Editing a minibinder against an Stf0 family sulfotransferase

The target is an Stf0 family sulfotransferase from Pseudophaeobacter sp.

Target sequence: MDQDAMTATPIKELTIVLASQRSGSTVLCQDVTAVGGLGVPNEYFLKIIGKNKPQDPSEQHVLEAIAQGQDPARPEAAAIKMMISQAPTVASYIDGGDPRPPTQATQRVIDWARARFERVAIIVECH

Starting binder sequence: PIVKVFGDETVDLDDYEPVESPSPRLPGYREDFAVQPKDGSVLIALTRRRDGKMVLILEQRRKRR

In silico complex, binder last:
């Protein structure tokens, strides 16, 4: 039995790659992975939204999606790519309320992350 | 100058001072600047990939109070 899977290290550090467009952010995620120790960002929220929406969605589903991006060498660090269009759904899972407009929802997710994790990095392409 | 970073959050870069970049650098990116307020609560870095793409990094560590 894999003891690390049963006693998984709590995630303390989160890196969020924010994207407003579908192009260009794959390279950024690859570059974040290449730093080493930050986690492996990808669109893990796709596994819990839209047609994949779980029954009774909650903060726990958000945390499980984030955990898919844990760094293989530093399991206390995780990374995730979030499209700004996904933020209303993610924020509603966290709060249990109705979706907010995308900019307000993005801020809610960031504020939640800042309150929950010891280190939060937001990385965004400027256009 | 006042910079809007995301959501309703704004940063006045005139209130920040330049720092050496304390975060790991993205491979192959050139840092245009890195700034931090005196209390060290936030790092803001603007970096540039070789193809000209600009990337903004905002890093915050939770302070123990």
């Amino acid at each position: 039995m894999d003891q690390d899977a049963m006693t998984a290290t709590p995630i303390k550090e989160l890196t969020i790659v924010l994207a407003s467009q579908r192009s260009g952010s794959t390279v950024l995620c690859q570059d974040v992975t290449a730093v080493g120790g930050l986690g492996v960002p990808n669109e893990y929220f796709l596994k819990i939204i839209g047609k994949n929406k779980p029954q009774d969605p909650s903060e726990q589903h958000v945390l499980e999606a984030i955990a898919q991006g844990q760094d293989p060498a530093r399991p206390e660090a995780a990374a995730i790519k979030m499209m700004i269009s996904q933020a209303p759904t993610v924020a509603s899972y966290i709060d249990g309320g109705d979706p907010r407009p995308p900019t307000q929802a993005t801020q809610r997710v960031i504020d939640w992350a800042r309150a929950r994790f010891e280190r939060v990095a937001i990385i965004v392409e400027c256009h | 100058p006042i910079v809007k970073v995301f959501g309703d959050e704004t940063v006045d870069l005139d209130d920040y001072e330049p720092v050496e970049s304390p975060s790991p650098r993205l491979p192959g990116y050139r840092e245009d600047f890195a700034v931090q307020p005196k209390d060290g609560s936030v790092l803001i870095a603007l970096t540039r990939r070789r193809d000209g793409k600009m990337v903004l990094i905002l890093e915050q560590r939770r302070k123990r109070r």

All structures and outcomes here are computed predictions, and none was measured in an experiment.

The first candidate changed the binder's Leu56 to Arg. The leucine sat in the binder's fifth strand and made a backbone hydrogen bond with the target's Val124. Predicted binding was stronger, and this became the baseline. Arg56 kept the bond and also lay against the target's Cys126, probably helped by its longer reach. Elsewhere, binder Arg48 gained contact with target Val27 and a salt bridge to Glu125, while binder Glu9 lost its salt bridge to Arg114.

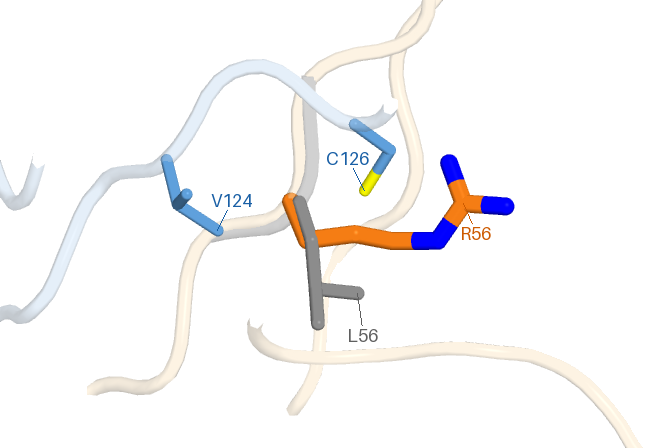
Leu56 to Arg beside Val124 and Cys126, with the old side chain in gray, the new one in orange and target residues in blue. Each close-up shows one of several predicted models, with close polar atoms joined by dashes; only those that persist from model to model count as bonds in the text.

In the same strand, Met54 was changed to Ser. The methionine had rested against the target's Cys126 and shared a backbone hydrogen bond with it. The edit was predicted to be severely damaging, and the binder could no longer be placed reliably. Serine can make the same backbone bond, so the likely loss was methionine's long, nonpolar side chain.

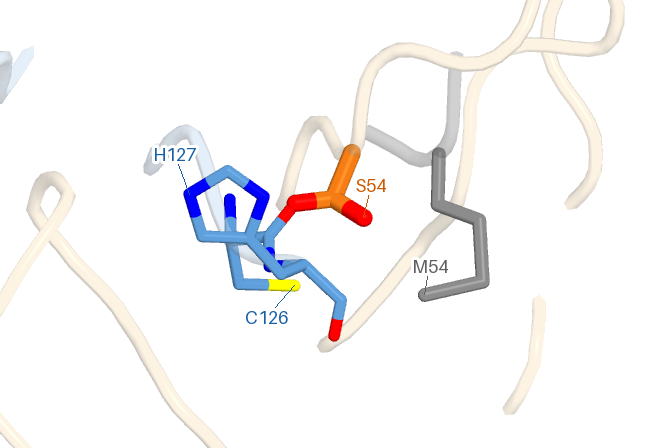
Met54 to Ser near the target's Cys126 and His127.

Next came Leu58 to Phe, at a strand position bonded through its backbone to the target's Ile122. Predicted binding was about the same, so leucine stayed. The ring added contact with Ile122 and preserved the bond, suggesting that there was room for more bulk but little to gain from it.

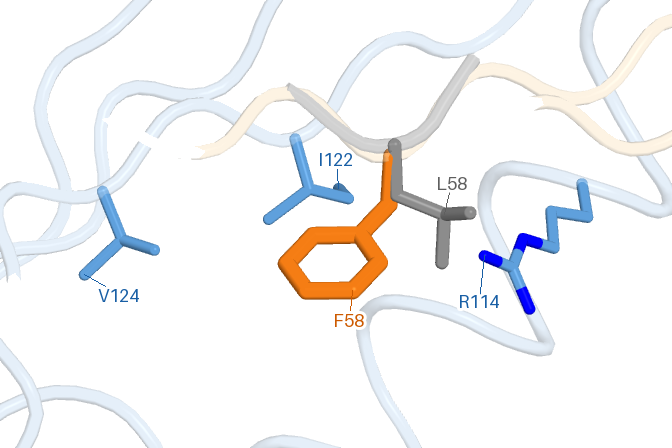
Leu58 to Phe with the target's Arg114, Ile122 and Val124.

The binder's Gln60, which hydrogen bonded to the target's Arg114 and paired backbones with Val120, was replaced by Arg. This was predicted to be tolerated, without displacing the baseline. Arg60 kept the backbone pairing and lay along Arg114, though it lost the hydrogen bond there and brought two positive charges together. Binder Lys53 also lost a hydrogen bond to His127. The new packing may have offset these costs.

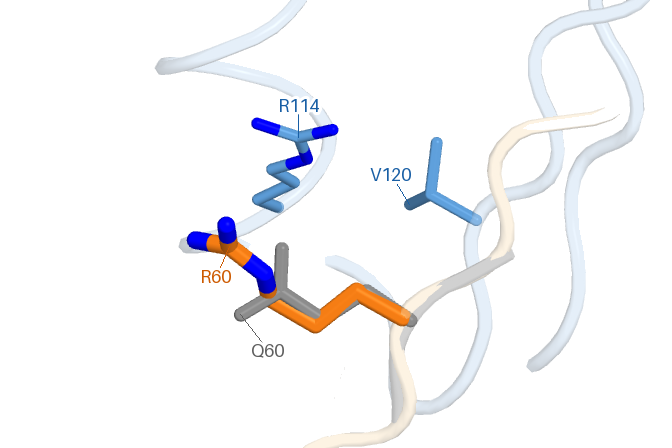
Gln60 to Arg beside the target's Arg114 and Val120.

One candidate combined Phe6 to Ile, Lys53 to Ser and Arg56 to Leu. Phe6, in the first strand, had touched the target's Ile122 and Val124, Lys53 had hydrogen bonded to His127, and Arg56 had met Val124 and Cys126. Predicted binding was far weaker, with no dependable arrangement of the complex. Leu56 had been compatible with binding in the starting model, so shortening the other two side chains probably contributed.

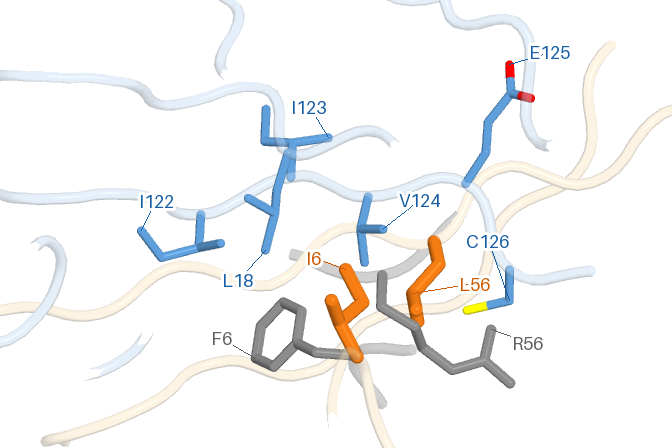
Phe6 to Ile and Arg56 to Leu, overlaid on the earlier pose near the target's Leu18 and Ile122 through Cys126.

Arg25 to Lys, Glu59 to Lys and Gln60 to Leu were tried together. The binder's Arg25 only grazed the target's Val35 from a loop, Glu59 touched Ala121 and formed a salt bridge with Arg119, and Gln60 bonded to Arg114 and Val120. The set was predicted to be highly damaging and gave no trustworthy complex. Putting a positive charge opposite Arg119 was a plausible cause, although leucine also could not supply glutamine's side-chain hydrogen bond.

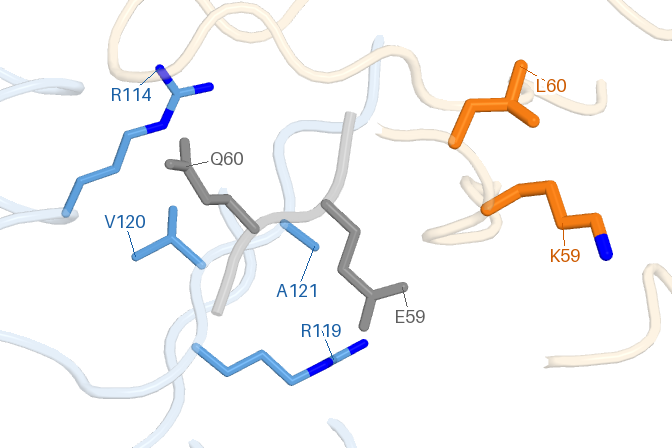
Gln60 to Leu and Glu59 to Lys, overlaid on the earlier pose by the target's Arg114, Arg119, Val120 and Ala121.

Glu59 to Ile then changed only the binder residue that faced Arg119 and Ala121. Predicted binding became much weaker, and the binder's position was left uncertain. Isoleucine suits a strand but cannot form a salt bridge, which pointed to the negative charge as an important part of this contact.

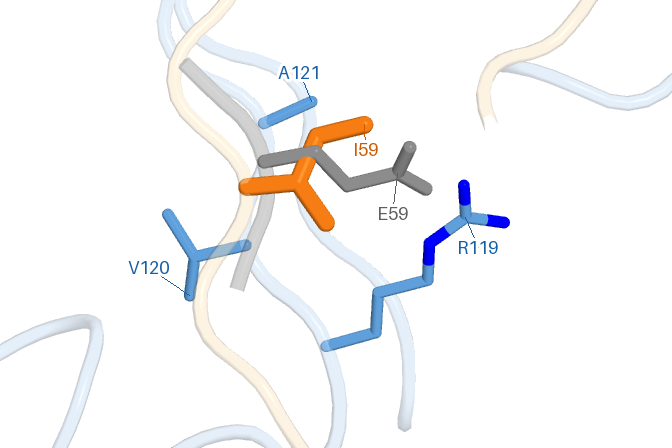
Glu59 to Ile beside the target's Arg119, Val120 and Ala121.

Another candidate paired Lys53 to Pro with Arg56 to Asp, altering the binder residues that met His127 and the Val124 and Cys126 pair, respectively. These edits were predicted to be very damaging, and no credible binding mode emerged. Either could have been responsible: proline lacks the backbone NH used in strand pairing, and aspartate is short and a poor strand former.

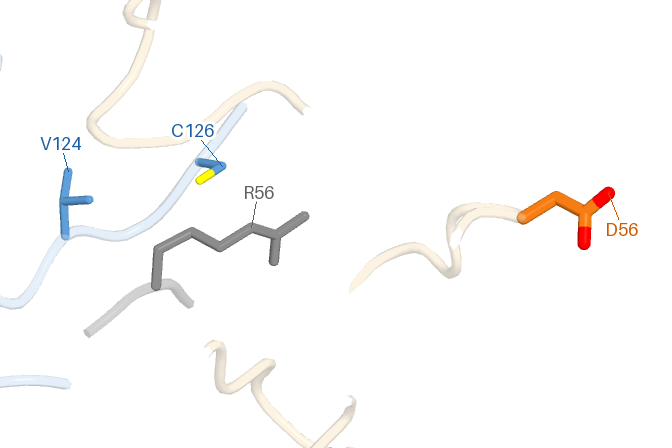
Arg56 to Asp, overlaid on the earlier pose near the target's Val124 and Cys126.

Arg56 to Met revisited the residue bonded to the target's Val124 and lying against Cys126. The swap was predicted to be tolerated, and the baseline kept arginine. Methionine reproduced both interactions. Since both long, unbranched residues reached Cys126 where leucine had not, shape seemed to matter more than charge.

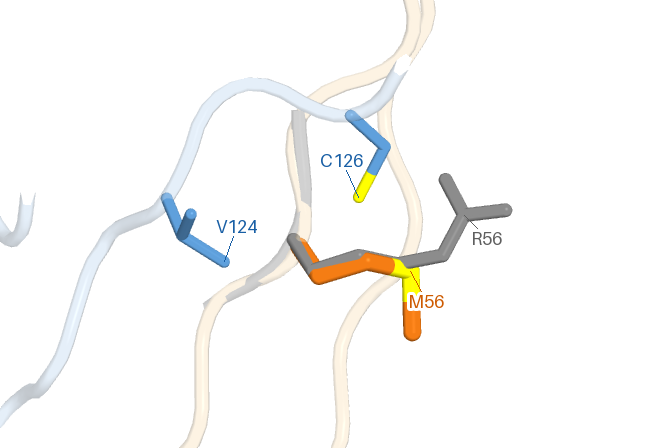
Arg56 to Met with the target's Val124 and Cys126.

The next candidate carried Tyr29 to Arg, Met54 to Leu and Leu58 to Ala. Tyr29, in the third strand, had leaned on and hydrogen bonded to Asp31 in a target helix, while Met54 and Leu58 had paired with Cys126 and Ile122. Predicted binding was far weaker, and the complex could not be modelled with confidence. Losing the aromatic ring, branching position 54 or trimming position 58 might each have loosened the fit.

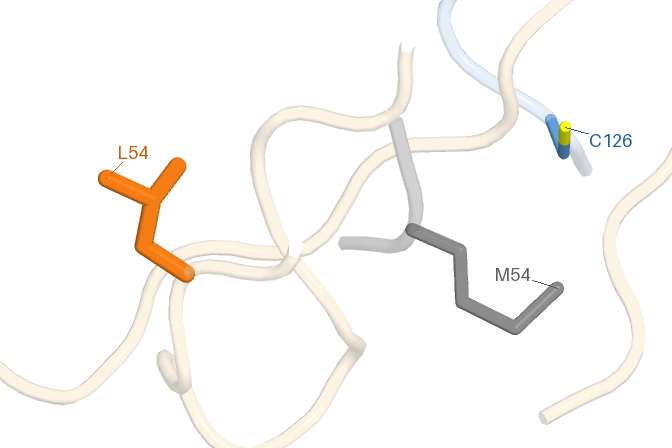
Met54 to Leu, overlaid on the earlier pose beside the target's Cys126.

Arg50 to Ile, Met54 to Glu and Arg56 to Phe followed. From a binder loop, Arg50 had formed a salt bridge with the target's Asp31, and the other two residues had flanked Cys126. The combination was predicted to be severely damaging, leaving the binder without a settled position. It removed a charge partner and put an acid and a rigid ring in place of flexible chains, but these possible causes could not be separated.

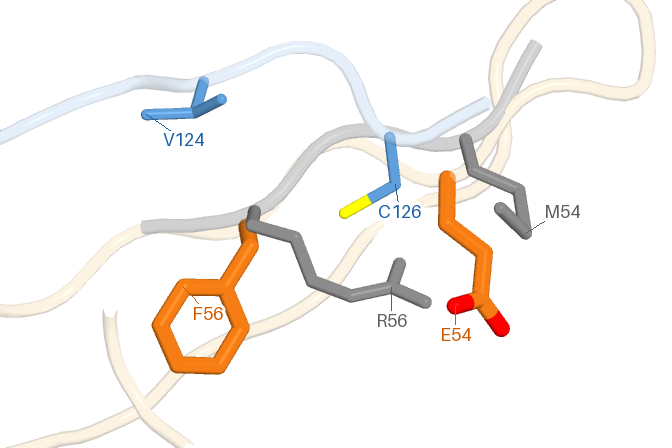
Arg56 to Phe and Met54 to Glu near the target's Val124 and Cys126.

Then came Arg48 to Gln, Gln60 to Asn and Arg61 to Glu. Arg48, in the binder's fourth strand, had touched the target's Val27 and formed a salt bridge with Glu125. Gln60 had bonded to Arg114 and Val120, and Arg61 had only brushed Glu118 and Arg119. Predicted binding was again much weaker, with no reliable placement. Removing the partner of Glu125 was one possible reason, and asparagine's shorter reach was another.

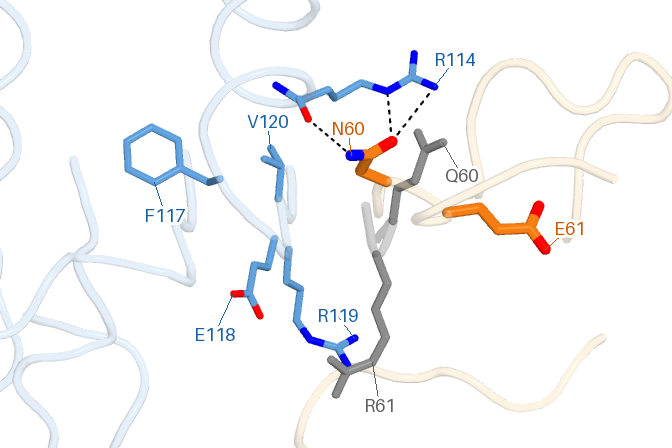
Gln60 to Asn and Arg61 to Glu near the target's Arg114 and Phe117 through Val120.

Two binder loops changed at once with Ser23 to Phe and Arg62 to Lys. Ser23 had no lasting target contact, while Arg62 touched Glu118 and hydrogen bonded to the backbones of Arg114 and Glu118. The pair was predicted to be advantageous and became the baseline. Phe23 settled against the target's Leu38, Ala121 and Ile123, a nonpolar patch well suited to a ring. Lys62 kept the Glu118 interactions, bonded to the backbone of Ala115 instead of Arg114, and touched Ala115 and Phe117. Binder Leu26 gained contact with Val35, and Lys53 traded its His127 bond for contact with Glu125. Either edit could have supplied the gain.

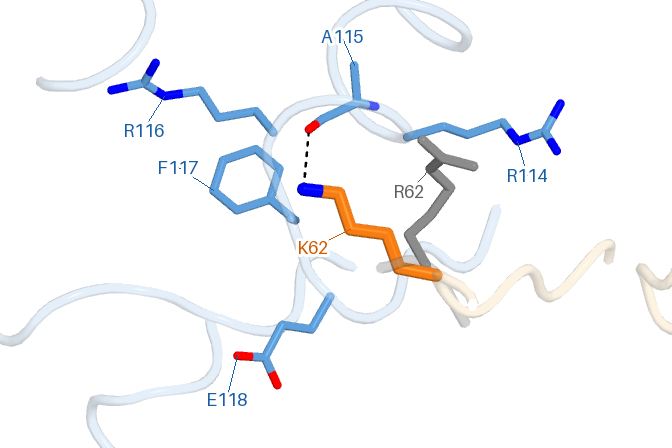
Arg62 to Lys beside the target's Arg114 through Glu118.

Val55 to Ile enlarged a binder strand residue that touched the target's Leu28 and Glu125. Predicted binding was essentially unchanged, and valine stayed. Isoleucine met the same neighbors, so its extra carbon apparently added little.

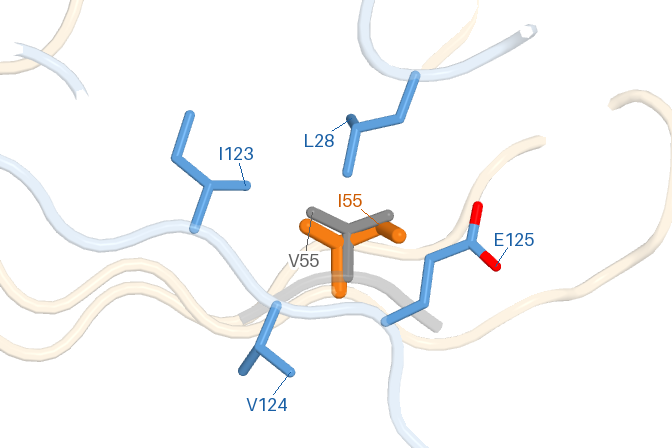
Val55 to Ile with the target's Leu28, Ile123, Val124 and Glu125.

A further candidate combined Phe23 to Tyr, Tyr29 to His and Glu59 to Asp. These binder residues had covered the patch around Leu38, bonded to Asp31 and formed the Arg119 salt bridge, respectively. Together the edits were predicted to be strongly damaging. Tyr23 left the patch and hydrogen bonded to Arg119, His29 kept the Asp31 bond but not the packing, and Asp59 kept the salt bridge and touched Ala121. Binder Pro27 gained contact with Asp31, but Pro24 lost Leu38, and Arg48 lost Val27 and Glu125. Tyrosine's hydroxyl may have been a poor match for the nonpolar patch.

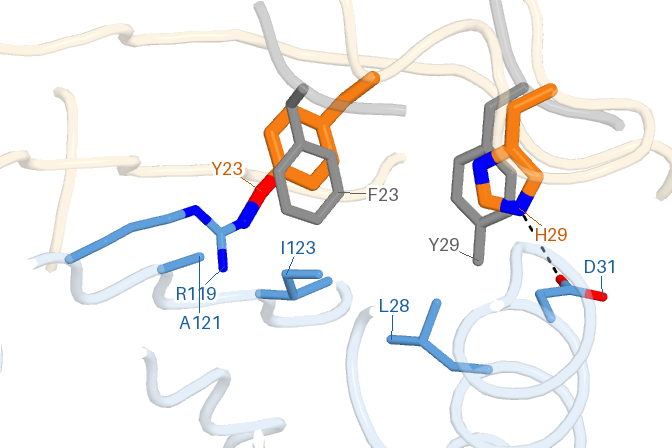
Phe23 to Tyr and Tyr29 to His, with the old binder overlaid on the new pose near the target's Leu28, Asp31, Arg119, Ala121 and Ile123.

Asp8 to Leu was paired with Leu58 to Ile. The binder's Asp8 sat in a loop without a persistent target contact, and Leu58 paired backbones with Ile122. Both together were predicted to be tolerated, and the baseline stood. Leu8 only skimmed the target's Gln107, while Ile58 kept the backbone bond, so the interface seemed hardly altered.

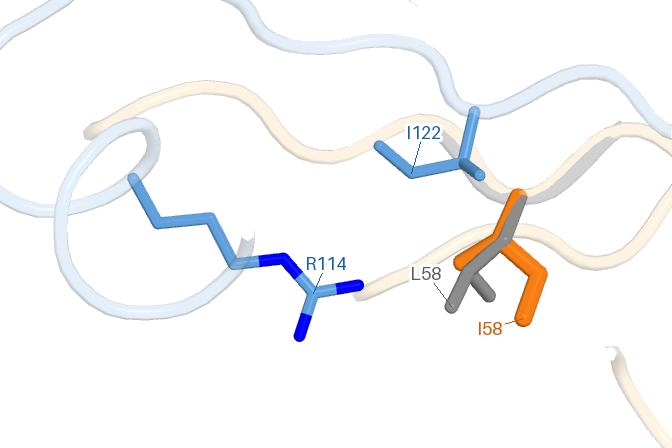
Leu58 to Ile near the target's Arg114 and Ile122.

Leu26 to Met, Pro37 to Leu and Glu59 to Asp came next. The binder's loop residue Leu26 had touched Val35, Pro37 in the third strand had no regular target contact, and Glu59 had paired with Arg119. Predicted binding was stronger, making this the baseline. Met26 stretched along the target helix to meet Asp31, Val32 and Val35, Leu37 made no steady contact, and Asp59 retained the salt bridge. Methionine's wider coverage was a plausible explanation, though it was not tested alone. The result also suggested that Asp59 was not by itself behind the earlier loss.

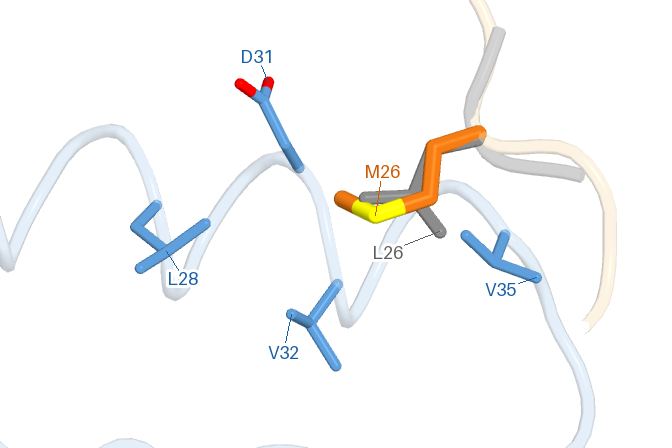
Leu26 to Met with the target's Leu28, Asp31, Val32 and Val35.

Ile44 to Thr altered a residue in the binder's fourth strand that lay away from the target. It was predicted to be tolerated but was not kept. Threonine made no lasting contact either, and its similar branching probably suited the strand.

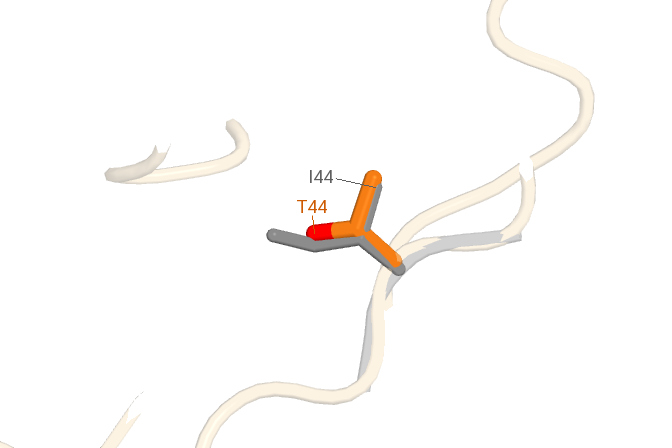
Ile44 to Thr, with no target residue close enough to draw.

Val55 to Ile was tried on the updated baseline, where the valine still touched the target's Leu28 and Glu125. Predicted binding stayed about level, so valine remained. Isoleucine made the same contacts, suggesting that either branched residue fitted.

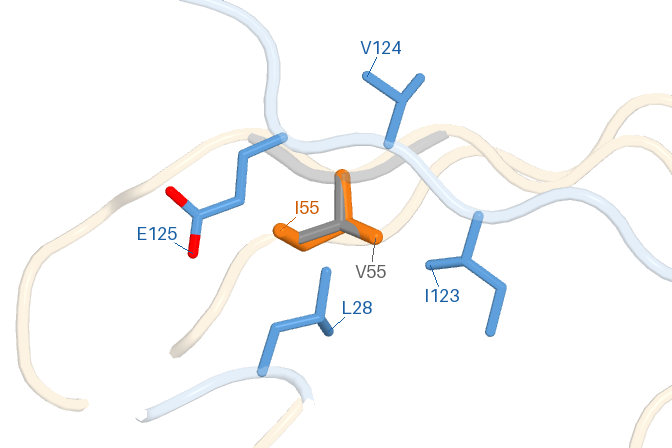
Val55 to Ile among the target's Leu28, Ile123, Val124 and Glu125.

The best design carried Ser23 to Phe, Leu26 to Met, Pro37 to Leu, Leu56 to Arg, Glu59 to Asp and Arg62 to Lys. Its predicted binding was far stronger than that of the starting binder, and its interface was modelled with confidence.

Final binder sequence: PIVKVFGDETVDLDDYEPVESPFPRMPGYREDFAVQLKDGSVLIALTRRRDGKMVRILDQRKKRR

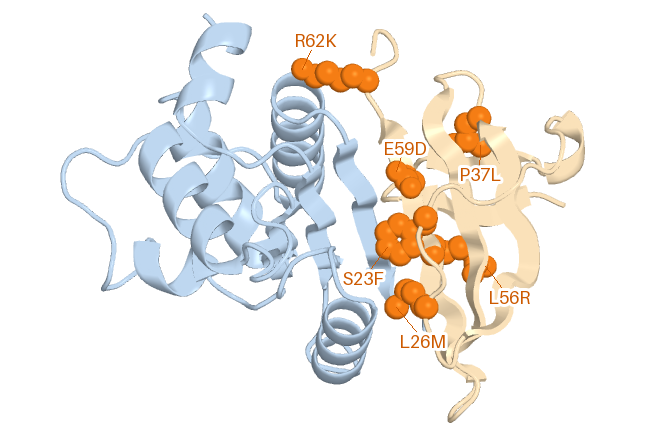
The final complex, with the target in pale blue, the binder in pale orange and side chains that differ from the start as orange spheres.

For this target, the predictions favored a binder strand running from position 54 into the loop at 62, paired backbone to backbone with the target from Cys126 to Glu118. Along it, they favored long, unbranched side chains beside Cys126 (Met54, and Arg or Met at 56) and an acid at 59 facing Arg119. There was more latitude at 55 (Val or Ile), 58 (Leu, Phe or Ile) and 60 (Gln or Arg).

Around that strand, the best model used binder Phe23 to cover Leu38, Ala121 and Ile123, Met26 to lie along the helix at Val32 and Val35, and Phe6 to meet Leu18 and Thr106. Arg48 answered the target's Glu125, Tyr29 and Arg50 engaged Asp31, and Lys62 reached Ala115 and Phe117, although none of these was tested in isolation.

The predictions argued most clearly against shrinking Met54 to serine or replacing the acid at 59 with isoleucine. With less certainty, since the edits came in groups, they also disfavored lysine opposite Arg119, proline or aspartate at the Cys126 end of the strand, a hydroxyl on the ring at 23, and removing the arginines that paired with Asp31 and Glu125.